The target is the tail assembly protein.

Target sequence: MTFDFSGLDKVFDELNQKAEQLSGSYDFDEIFPKSYMQSVSKYDSIEDFLKASPETITNAEEFEKADEAVLNVFVSENTNFSTWQEMLNDATTQLVVEKLKF

Starting binder sequence: HLSFAEQILIAEEKTIEKIKQQEKYPVLIREPNKNAKGGPGKVLITAVWYSYEELKERPDLLKMFVNLVVKLLVKLK

Predicted complex (target, then binder):
Amino acid sequence: MTFDFSGLDKVFDELNQKAEQLSGSYDFDEIFPKSYMQSVSKYDSIEDFLKASPETITNAEEFEKADEAVLNVFVSENTNFSTWQEMLNDATTQLVVEKLKF
Amino acid sequence: HLSFAEQILIAEEKTIEKIKQQEKYPVLIREPNKNAKGGPGKVLITAVWYSYEELKERPDLLKMFVNLVVKLLVKLK
Repeated sequence: MTFDFSGLDKVFDELNQKAEQLSGSYDFDEIFPKSYMQSVSKYDSIEDFLKASPETITNAEEFEKADEAVLNVFVSENTNFSTWQEMLNDATTQLVVEKLKF
Repeated sequence: HLSFAEQILIAEEKTIEKIKQQEKYPVLIREPNKNAKGGPGKVLITAVWYSYEELKERPDLLKMFVNLVVKLLVKLK
């Protein structure tokens, strides 16, 4: 298998063209679908994942109050990610990959 | 004959080279604006245009962007 590096320009062009269309509000269910959660953890949903954390997060207010350092440890123990931000960035990347048409 | 892993490393290098050639890139971030909610419920994703000089100061964003580009390049093939 050999990469066609000329396709790199096409990837950048698509991102430049679609970035504003991809911007917007997304539900956590869209960011972390069941298939994603099963692929990175033993949990079936992001709701179950956050509820199982030591912060016992069940809603947005509890999430905003949660200690991110504690959440980071939970993420590192239950996924291959080192931090919550790394997990969130990976899930967001997968969402964008799924939404872009090539 | 290059292995798949070697081809991925080359793709990452080429992506960084292209980032240096173009002044601004649309990074899709879940970013802390005052209205962003990152908890159970909703996430706001924003396209923020960065230069390479700005991305150098944010290695987390640079890595995320490079990974996205490489994943899309692999999908293209």

All structures and binding effects described here are predicted by a model, and none has been measured.

## Step 1: M64Y

What happens when M64Y puts an aromatic ring in the binder's third helix?

Prediction: The variant scores level with the baseline, which remains the starting design. Tyrosine rests against target Asn89 just as methionine does. Binder Lys71 also reaches target Thr93, with no apparent benefit.

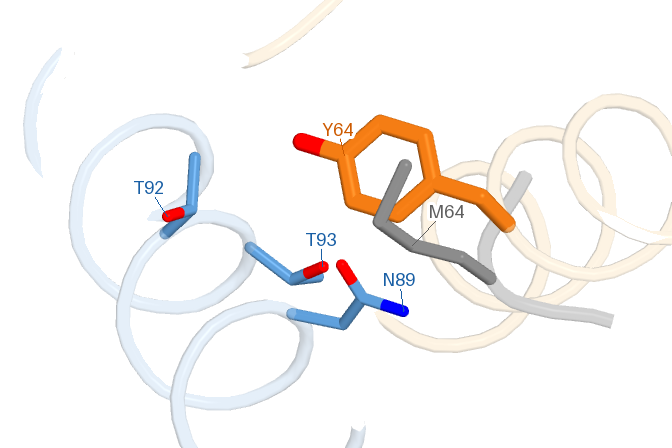
M64Y, with the old side chain in gray, the new one in orange, and target Asn89, Thr92 and Thr93 in blue. The close-ups each come from a single predicted structure, whose polar contacts are dashed; only those that persist from model to model count as bonds in the text.

## Step 2: F4H

How does the more polar ring of F4H fare in the binder's first helix?

Prediction: Predicted affinity holds steady, and the baseline keeps Phe4. Histidine gives up the contact with target Phe3, while binder Lys71 gains one with target Thr93. The pairing of the two phenylalanines seems dispensable.

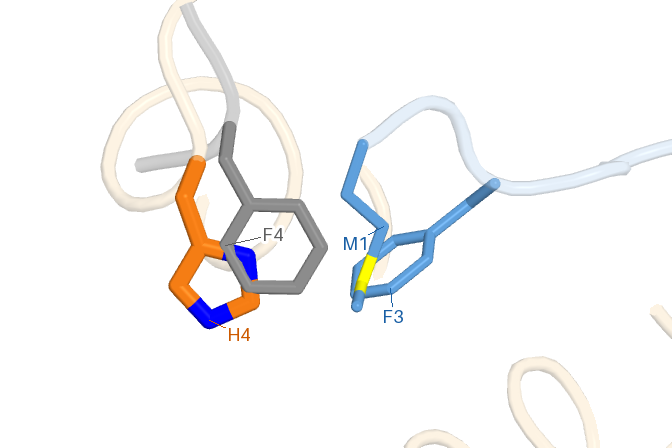
F4H near target Met1 and Phe3, with the old binder overlaid on the new pose.

## Step 3: Q7M

Does it matter that Q7M replaces an amide in the first helix with a nonpolar side chain?

Prediction: By the model, the variant is about as likely to bind, so Gln7 stays. Glutamine hydrogen-bonds to the backbone of target Met1 and Phe3, whereas methionine only grazes target Phe5. Binder Ile8 and Ala11 also lose target Phe3, but new contacts, including binder Leu73 with target Phe5, may compensate.

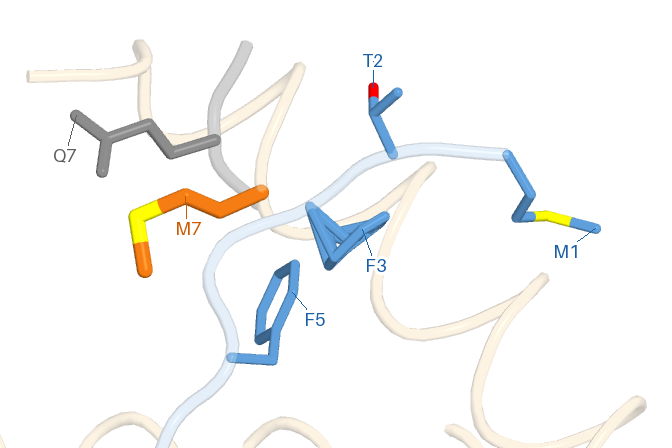
Q7M beside target Met1, Thr2, Phe3 and Phe5.

## Step 4: V74W

What does the bulk of V74W do in the third helix?

Prediction: The score hardly moves, and Val74 remains. Valine touches target Phe3, and the broad tryptophan ring covers target Met1 as well. Binder Gln7 and Val70 add contacts nearby, so extra coverage of the target's N-terminus does not seem sufficient in itself.

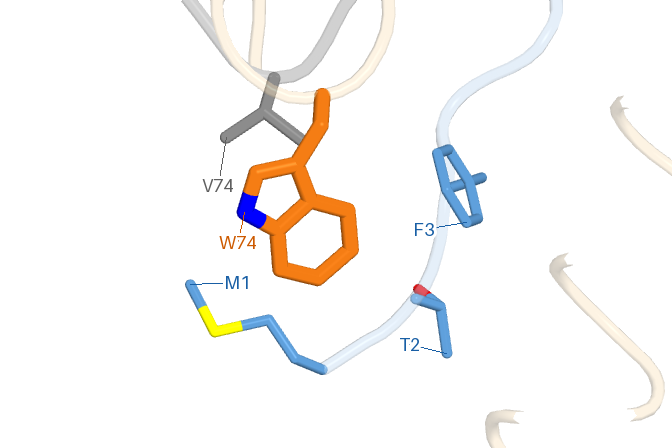
V74W with target Met1, Thr2 and Phe3.

## Step 5: I45H

How does the binder's second strand respond to I45H?

Prediction: The two designs are comparable by the score, and the baseline keeps Ile45. Both residues lie against target Tyr26 and Thr92 and hydrogen-bond to target Gly24. That bond joins backbone to backbone, which may explain why a different side chain is tolerated.

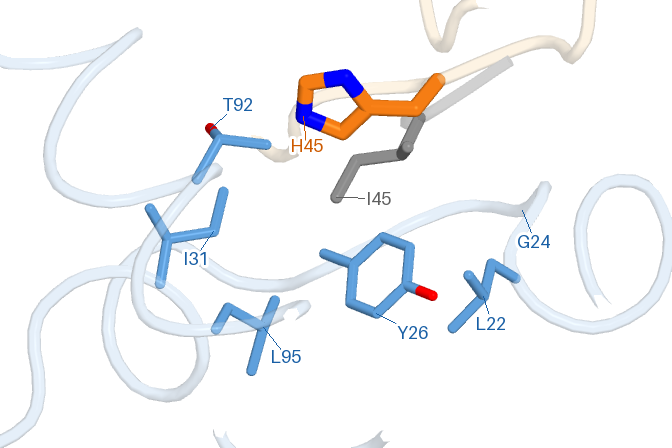
I45H among target Leu22, Gly24, Tyr26, Ile31, Thr92 and Leu95.

## Step 6: L28Y

What follows when L28Y brings a ring and a hydroxyl to the first strand?

Prediction: Predicted affinity is essentially unchanged, so Leu28 stays. Tyrosine preserves leucine's contacts with target Ala19, Leu22 and Val96 and adds a hydrogen bond to the backbone of target Leu15. The bond may only repay the cost of moving a hydroxyl out of water.

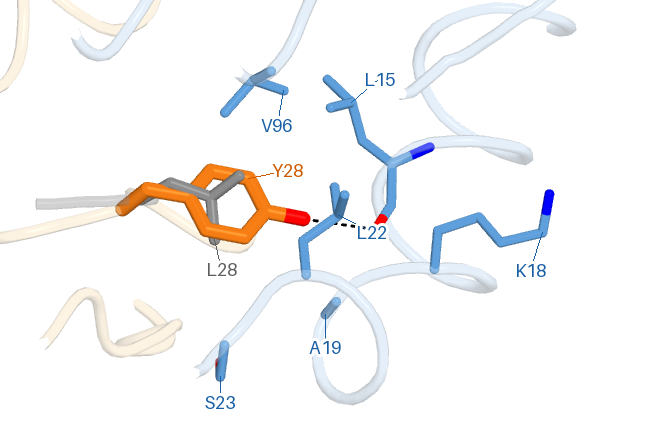
L28Y among target Leu15, Lys18, Ala19, Leu22, Ser23 and Val96.

## Step 7: V74M

How does the long, flexible side chain of V74M compare with valine?

Prediction: It scores alongside the baseline and is not carried forward. Methionine meets target Phe3 as valine does and finds no other partner. Either nonpolar side chain appears adequate against this ring.

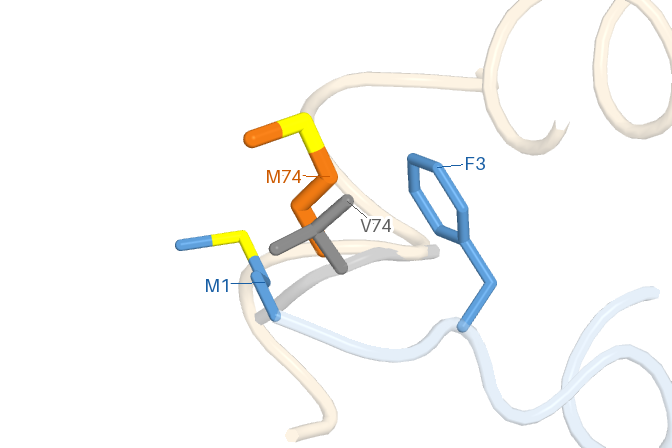
V74M next to target Met1 and Phe3.

## Step 8: A11T

What is the effect of A11T, which adds a branched, polar side chain to the first helix?

Prediction: The model finds binding about equally likely, and Ala11 remains. Both residues touch target Phe3. Binder Arg30 and Lys71 pick up target Thr93, while binder Gln7 loses its hydrogen bond to target Met1, shifts that may offset each other.

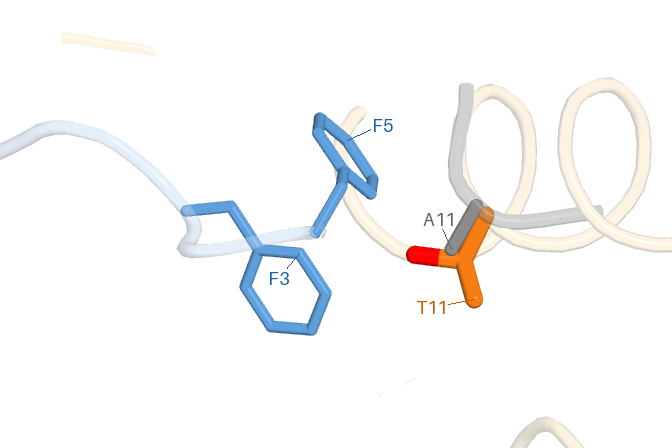
A11T beside target Phe3 and Phe5.

## Step 9: G39L

What happens when G39L gives a loop glycine a hydrophobic side chain?

Prediction: Predicted affinity stays about where it is, and the baseline keeps Gly39. Neither residue makes lasting contact with the target, so leucine probably has no surface to bury itself against.

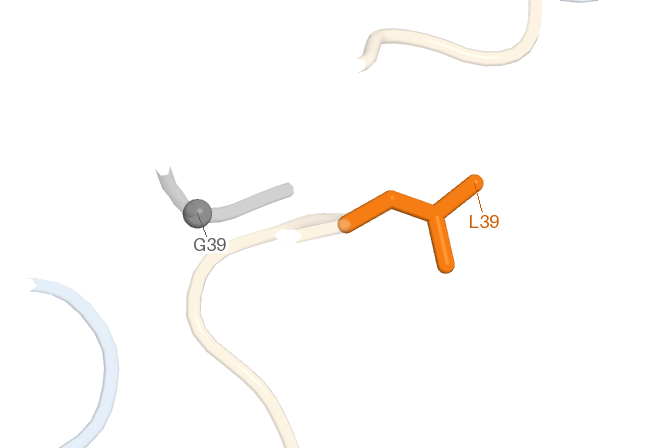
G39L, with the old binder overlaid on the new pose and no target residue close enough to draw.

## Step 10: G39E

How does a negative charge fare in the same loop, with G39E?

Prediction: This variant is equivalent by the score and is set aside. Glutamate forms a hydrogen bond to target Ser25, a contact glycine lacks. Water may compete for such a bond in a loop, leaving little net gain.

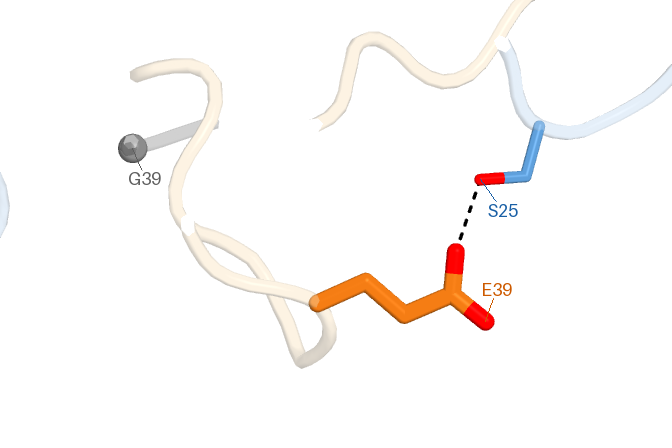
G39E near target Ser25, with the old binder overlaid on the new pose.

## Step 11: R30P

What comes of R30P, which trades a long, charged side chain in the first strand for a rigid ring?

Prediction: Predicted affinity rises, and R30P enters the baseline. Arginine hydrogen-bonds to target Gln85 and touches target Leu88. Proline drops the bond but sits against both Leu88 and Thr92, and binder Pro32 now meets target Phe28, Phe63 and Leu88. A compact, uncharged residue probably lets this stretch of strand settle onto the hydrophobic patch.

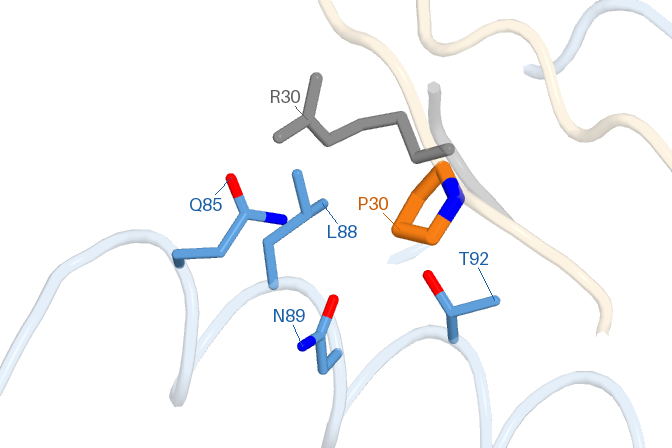
R30P with target Gln85, Leu88, Asn89 and Thr92.

## Step 12: F4A

With Pro30 in place, what does removing a first-helix ring through F4A do?

Prediction: The variant scores on a par with the baseline, which retains Phe4. Phenylalanine here touches target Met1 and Phe3, and alanine holds neither. As with histidine, the result suggests that these contacts contribute little.

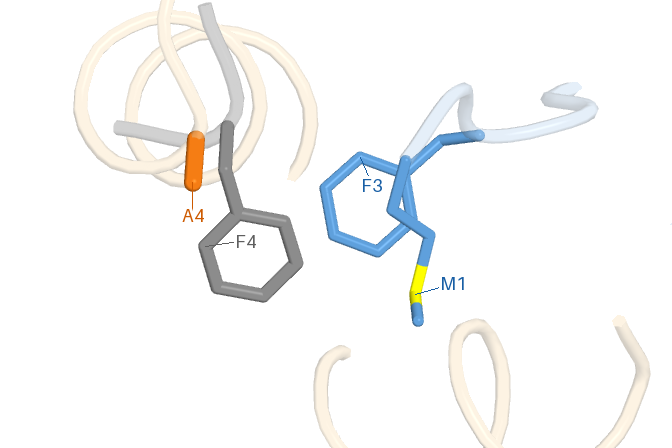
F4A near target Met1 and Phe3.

## Step 13: I19V

Does trimming one carbon from the first helix with I19V make a difference?

Prediction: Binding is about as likely as before, by the model, and Ile19 stays. Both branched side chains reach target Phe12, so the shorter one seems to supply enough nonpolar surface.

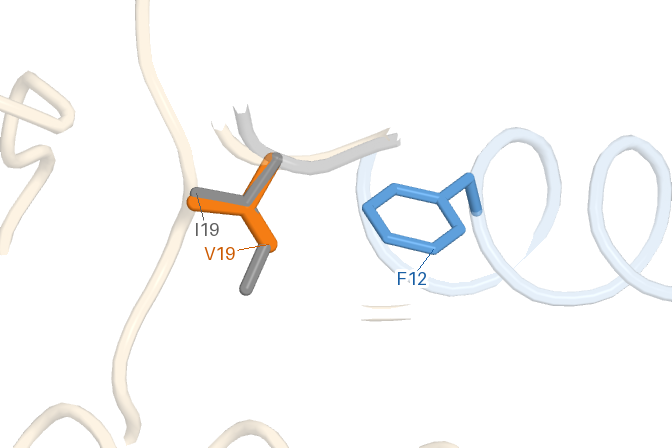
I19V beside target Phe12.

## Step 14: Q7D

How does the shorter, acidic side chain of Q7D compare with glutamine?

Prediction: Predicted affinity shows no real shift, and Gln7 remains. Aspartate still touches target Phe3 but loses the hydrogen bond to its backbone. Together with Q7M, this suggests that the bond is not essential.

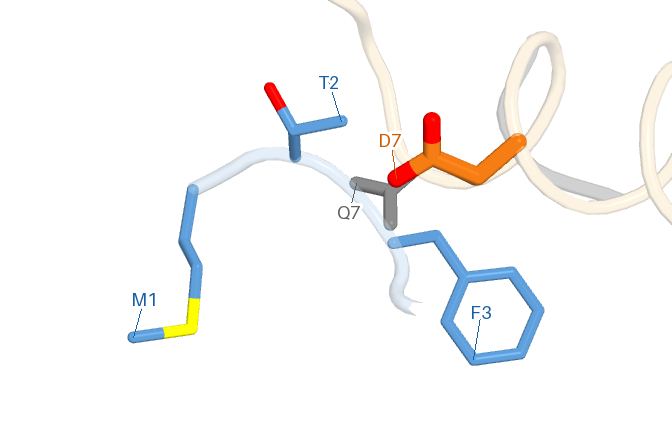
Q7D with target Met1, Thr2 and Phe3.

## Step 15: K75H

What does K75H do near the end of the third helix?

Prediction: It is neither superior nor inferior by the score, so Lys75 stays. Lysine hydrogen-bonds to the backbone of target Val97 and Leu100, while histidine merely brushes target Val97, Lys101 and Phe102. Binder Pro32 also loses target Phe28. The contacts do not explain why these losses cost so little.

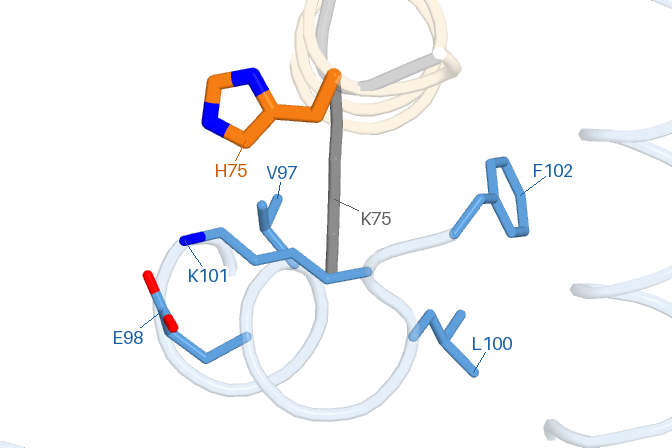
K75H among target Val97, Glu98, Leu100, Lys101 and Phe102.

## Step 16: V74Y

How does a polar aromatic residue fare in the third helix, with V74Y?

Prediction: The variant scores close to the baseline and is not adopted. Tyrosine loses valine's steady contact with target Phe3, and binder Gln7 loses its hydrogen bond to that residue. With tryptophan and methionine also neutral, position 74 appears to have little influence.

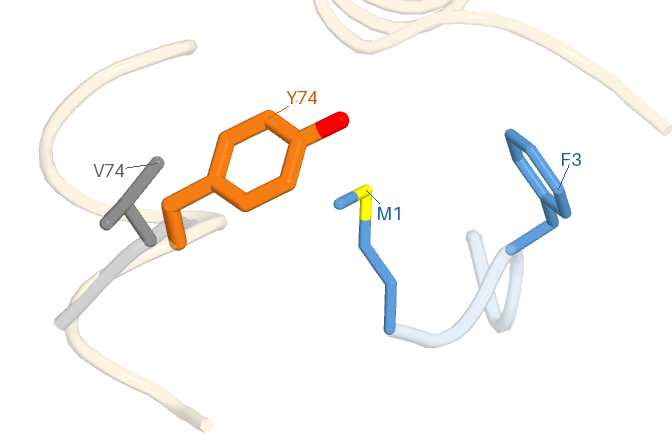
V74Y near target Met1 and Phe3.

## Step 17: A47V

What happens when A47V enlarges a small residue in the second strand?

Prediction: Predicted affinity is much the same, and Ala47 is retained. Valine keeps the contact with target Ala19 and adds target Glu20, but the hydrogen bond from the binder's backbone to target Ser23 disappears. Binder Leu28 also loses target Ala19, so the added bulk may simply trade contacts.

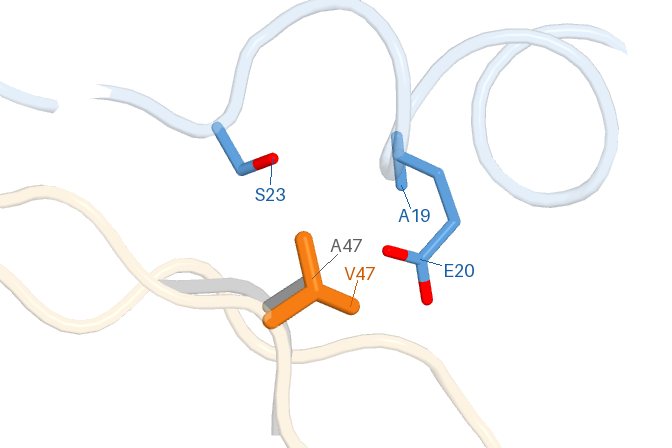
A47V beside target Ala19, Glu20 and Ser23.

## Step 18: K77Q

What is the effect of K77Q, which puts a neutral amide on the binder's C-terminal residue?

Prediction: The variant is more likely to bind, by the model, and K77Q joins R30P in the baseline. Lysine only skims target Thr2. Glutamine lies against target Met1 and Phe3 and hydrogen-bonds to the backbone of target Asp4. The shorter, uncharged side chain may suit this mix of nonpolar groups and open backbone, outweighing the contacts lost between binder Ala11 and target Phe3 and between binder Lys18 and target Leu8.

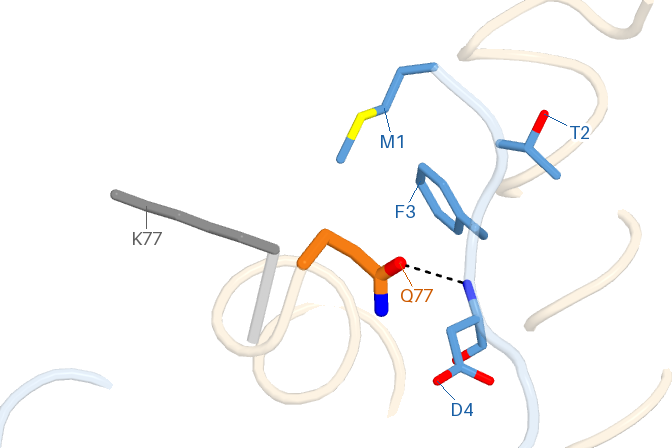
K77Q with target Met1, Thr2, Phe3 and Asp4.

## Step 19: Y25V

What follows when Y25V swaps a large ring in the first strand for a small, branched side chain?

Prediction: It scores above the baseline and is kept. Valine touches target Phe12 as tyrosine does, and binder Gln22 now reaches that ring too. Target Leu8 regains binder Lys18 but loses binder Leu73. Valine favors strand geometry and may leave its neighbors room to close around Phe12, though the contacts do not settle the cause.

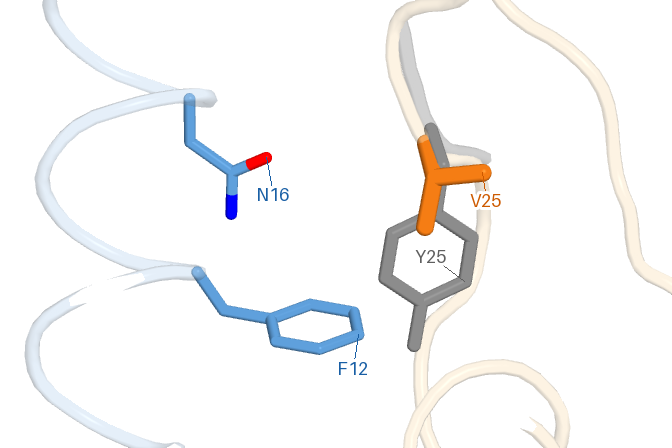
Y25V beside target Phe12 and Asn16.

## The best design

The best design carries R30P, K77Q and Y25V. It scores far above the starting binder, and its interface is predicted with confidence.

Final binder sequence: HLSFAEQILIAEEKTIEKIKQQEKVPVLIPEPNKNAKGGPGKVLITAVWYSYEELKERPDLLKMFVNLVVKLLVKLQ

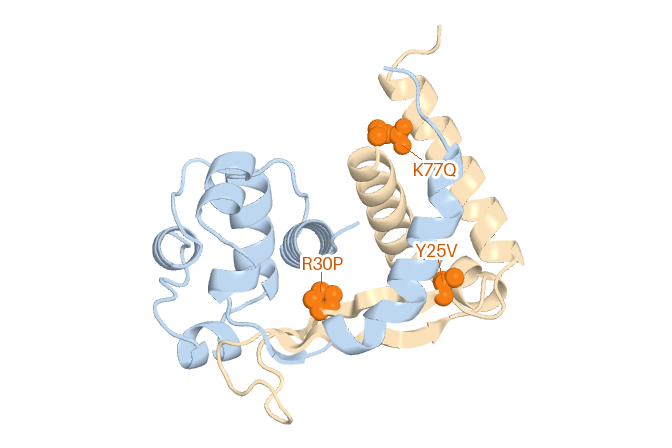
The final complex, with the target in pale blue, the binder in pale orange, and the changed side chains Val25, Pro30 and Gln77 as orange spheres.

## What this target wants

The predictions favor compact, nonpolar residues in the binder's first strand: valine at 25 against target Phe12, and proline at 30 against target Leu88 and Thr92, with binder Pro32 on the adjoining aromatic patch. At binder position 77 they favor a neutral amide that can bond to the backbone of the target's N-terminus.

The rest of the modelled interface is largely hydrophobic. Binder Phe65, Leu68, Val69 and Leu72 cover target Val11, Phe12, Leu15, Val96 and Val97, although no step tests those positions. Binder Val43 and Ile45 pair with the target's strand through backbone hydrogen bonds. Binder positions 4, 7, 39 and 74 tolerate every replacement tried.

The residues to avoid, by the model, are the larger or charged originals: tyrosine at 25, arginine at 30 and lysine at 77. The predictions also give little reason to add bulk at 47, 64 or 74, or to pursue an isolated hydrogen bond at 28 or 39.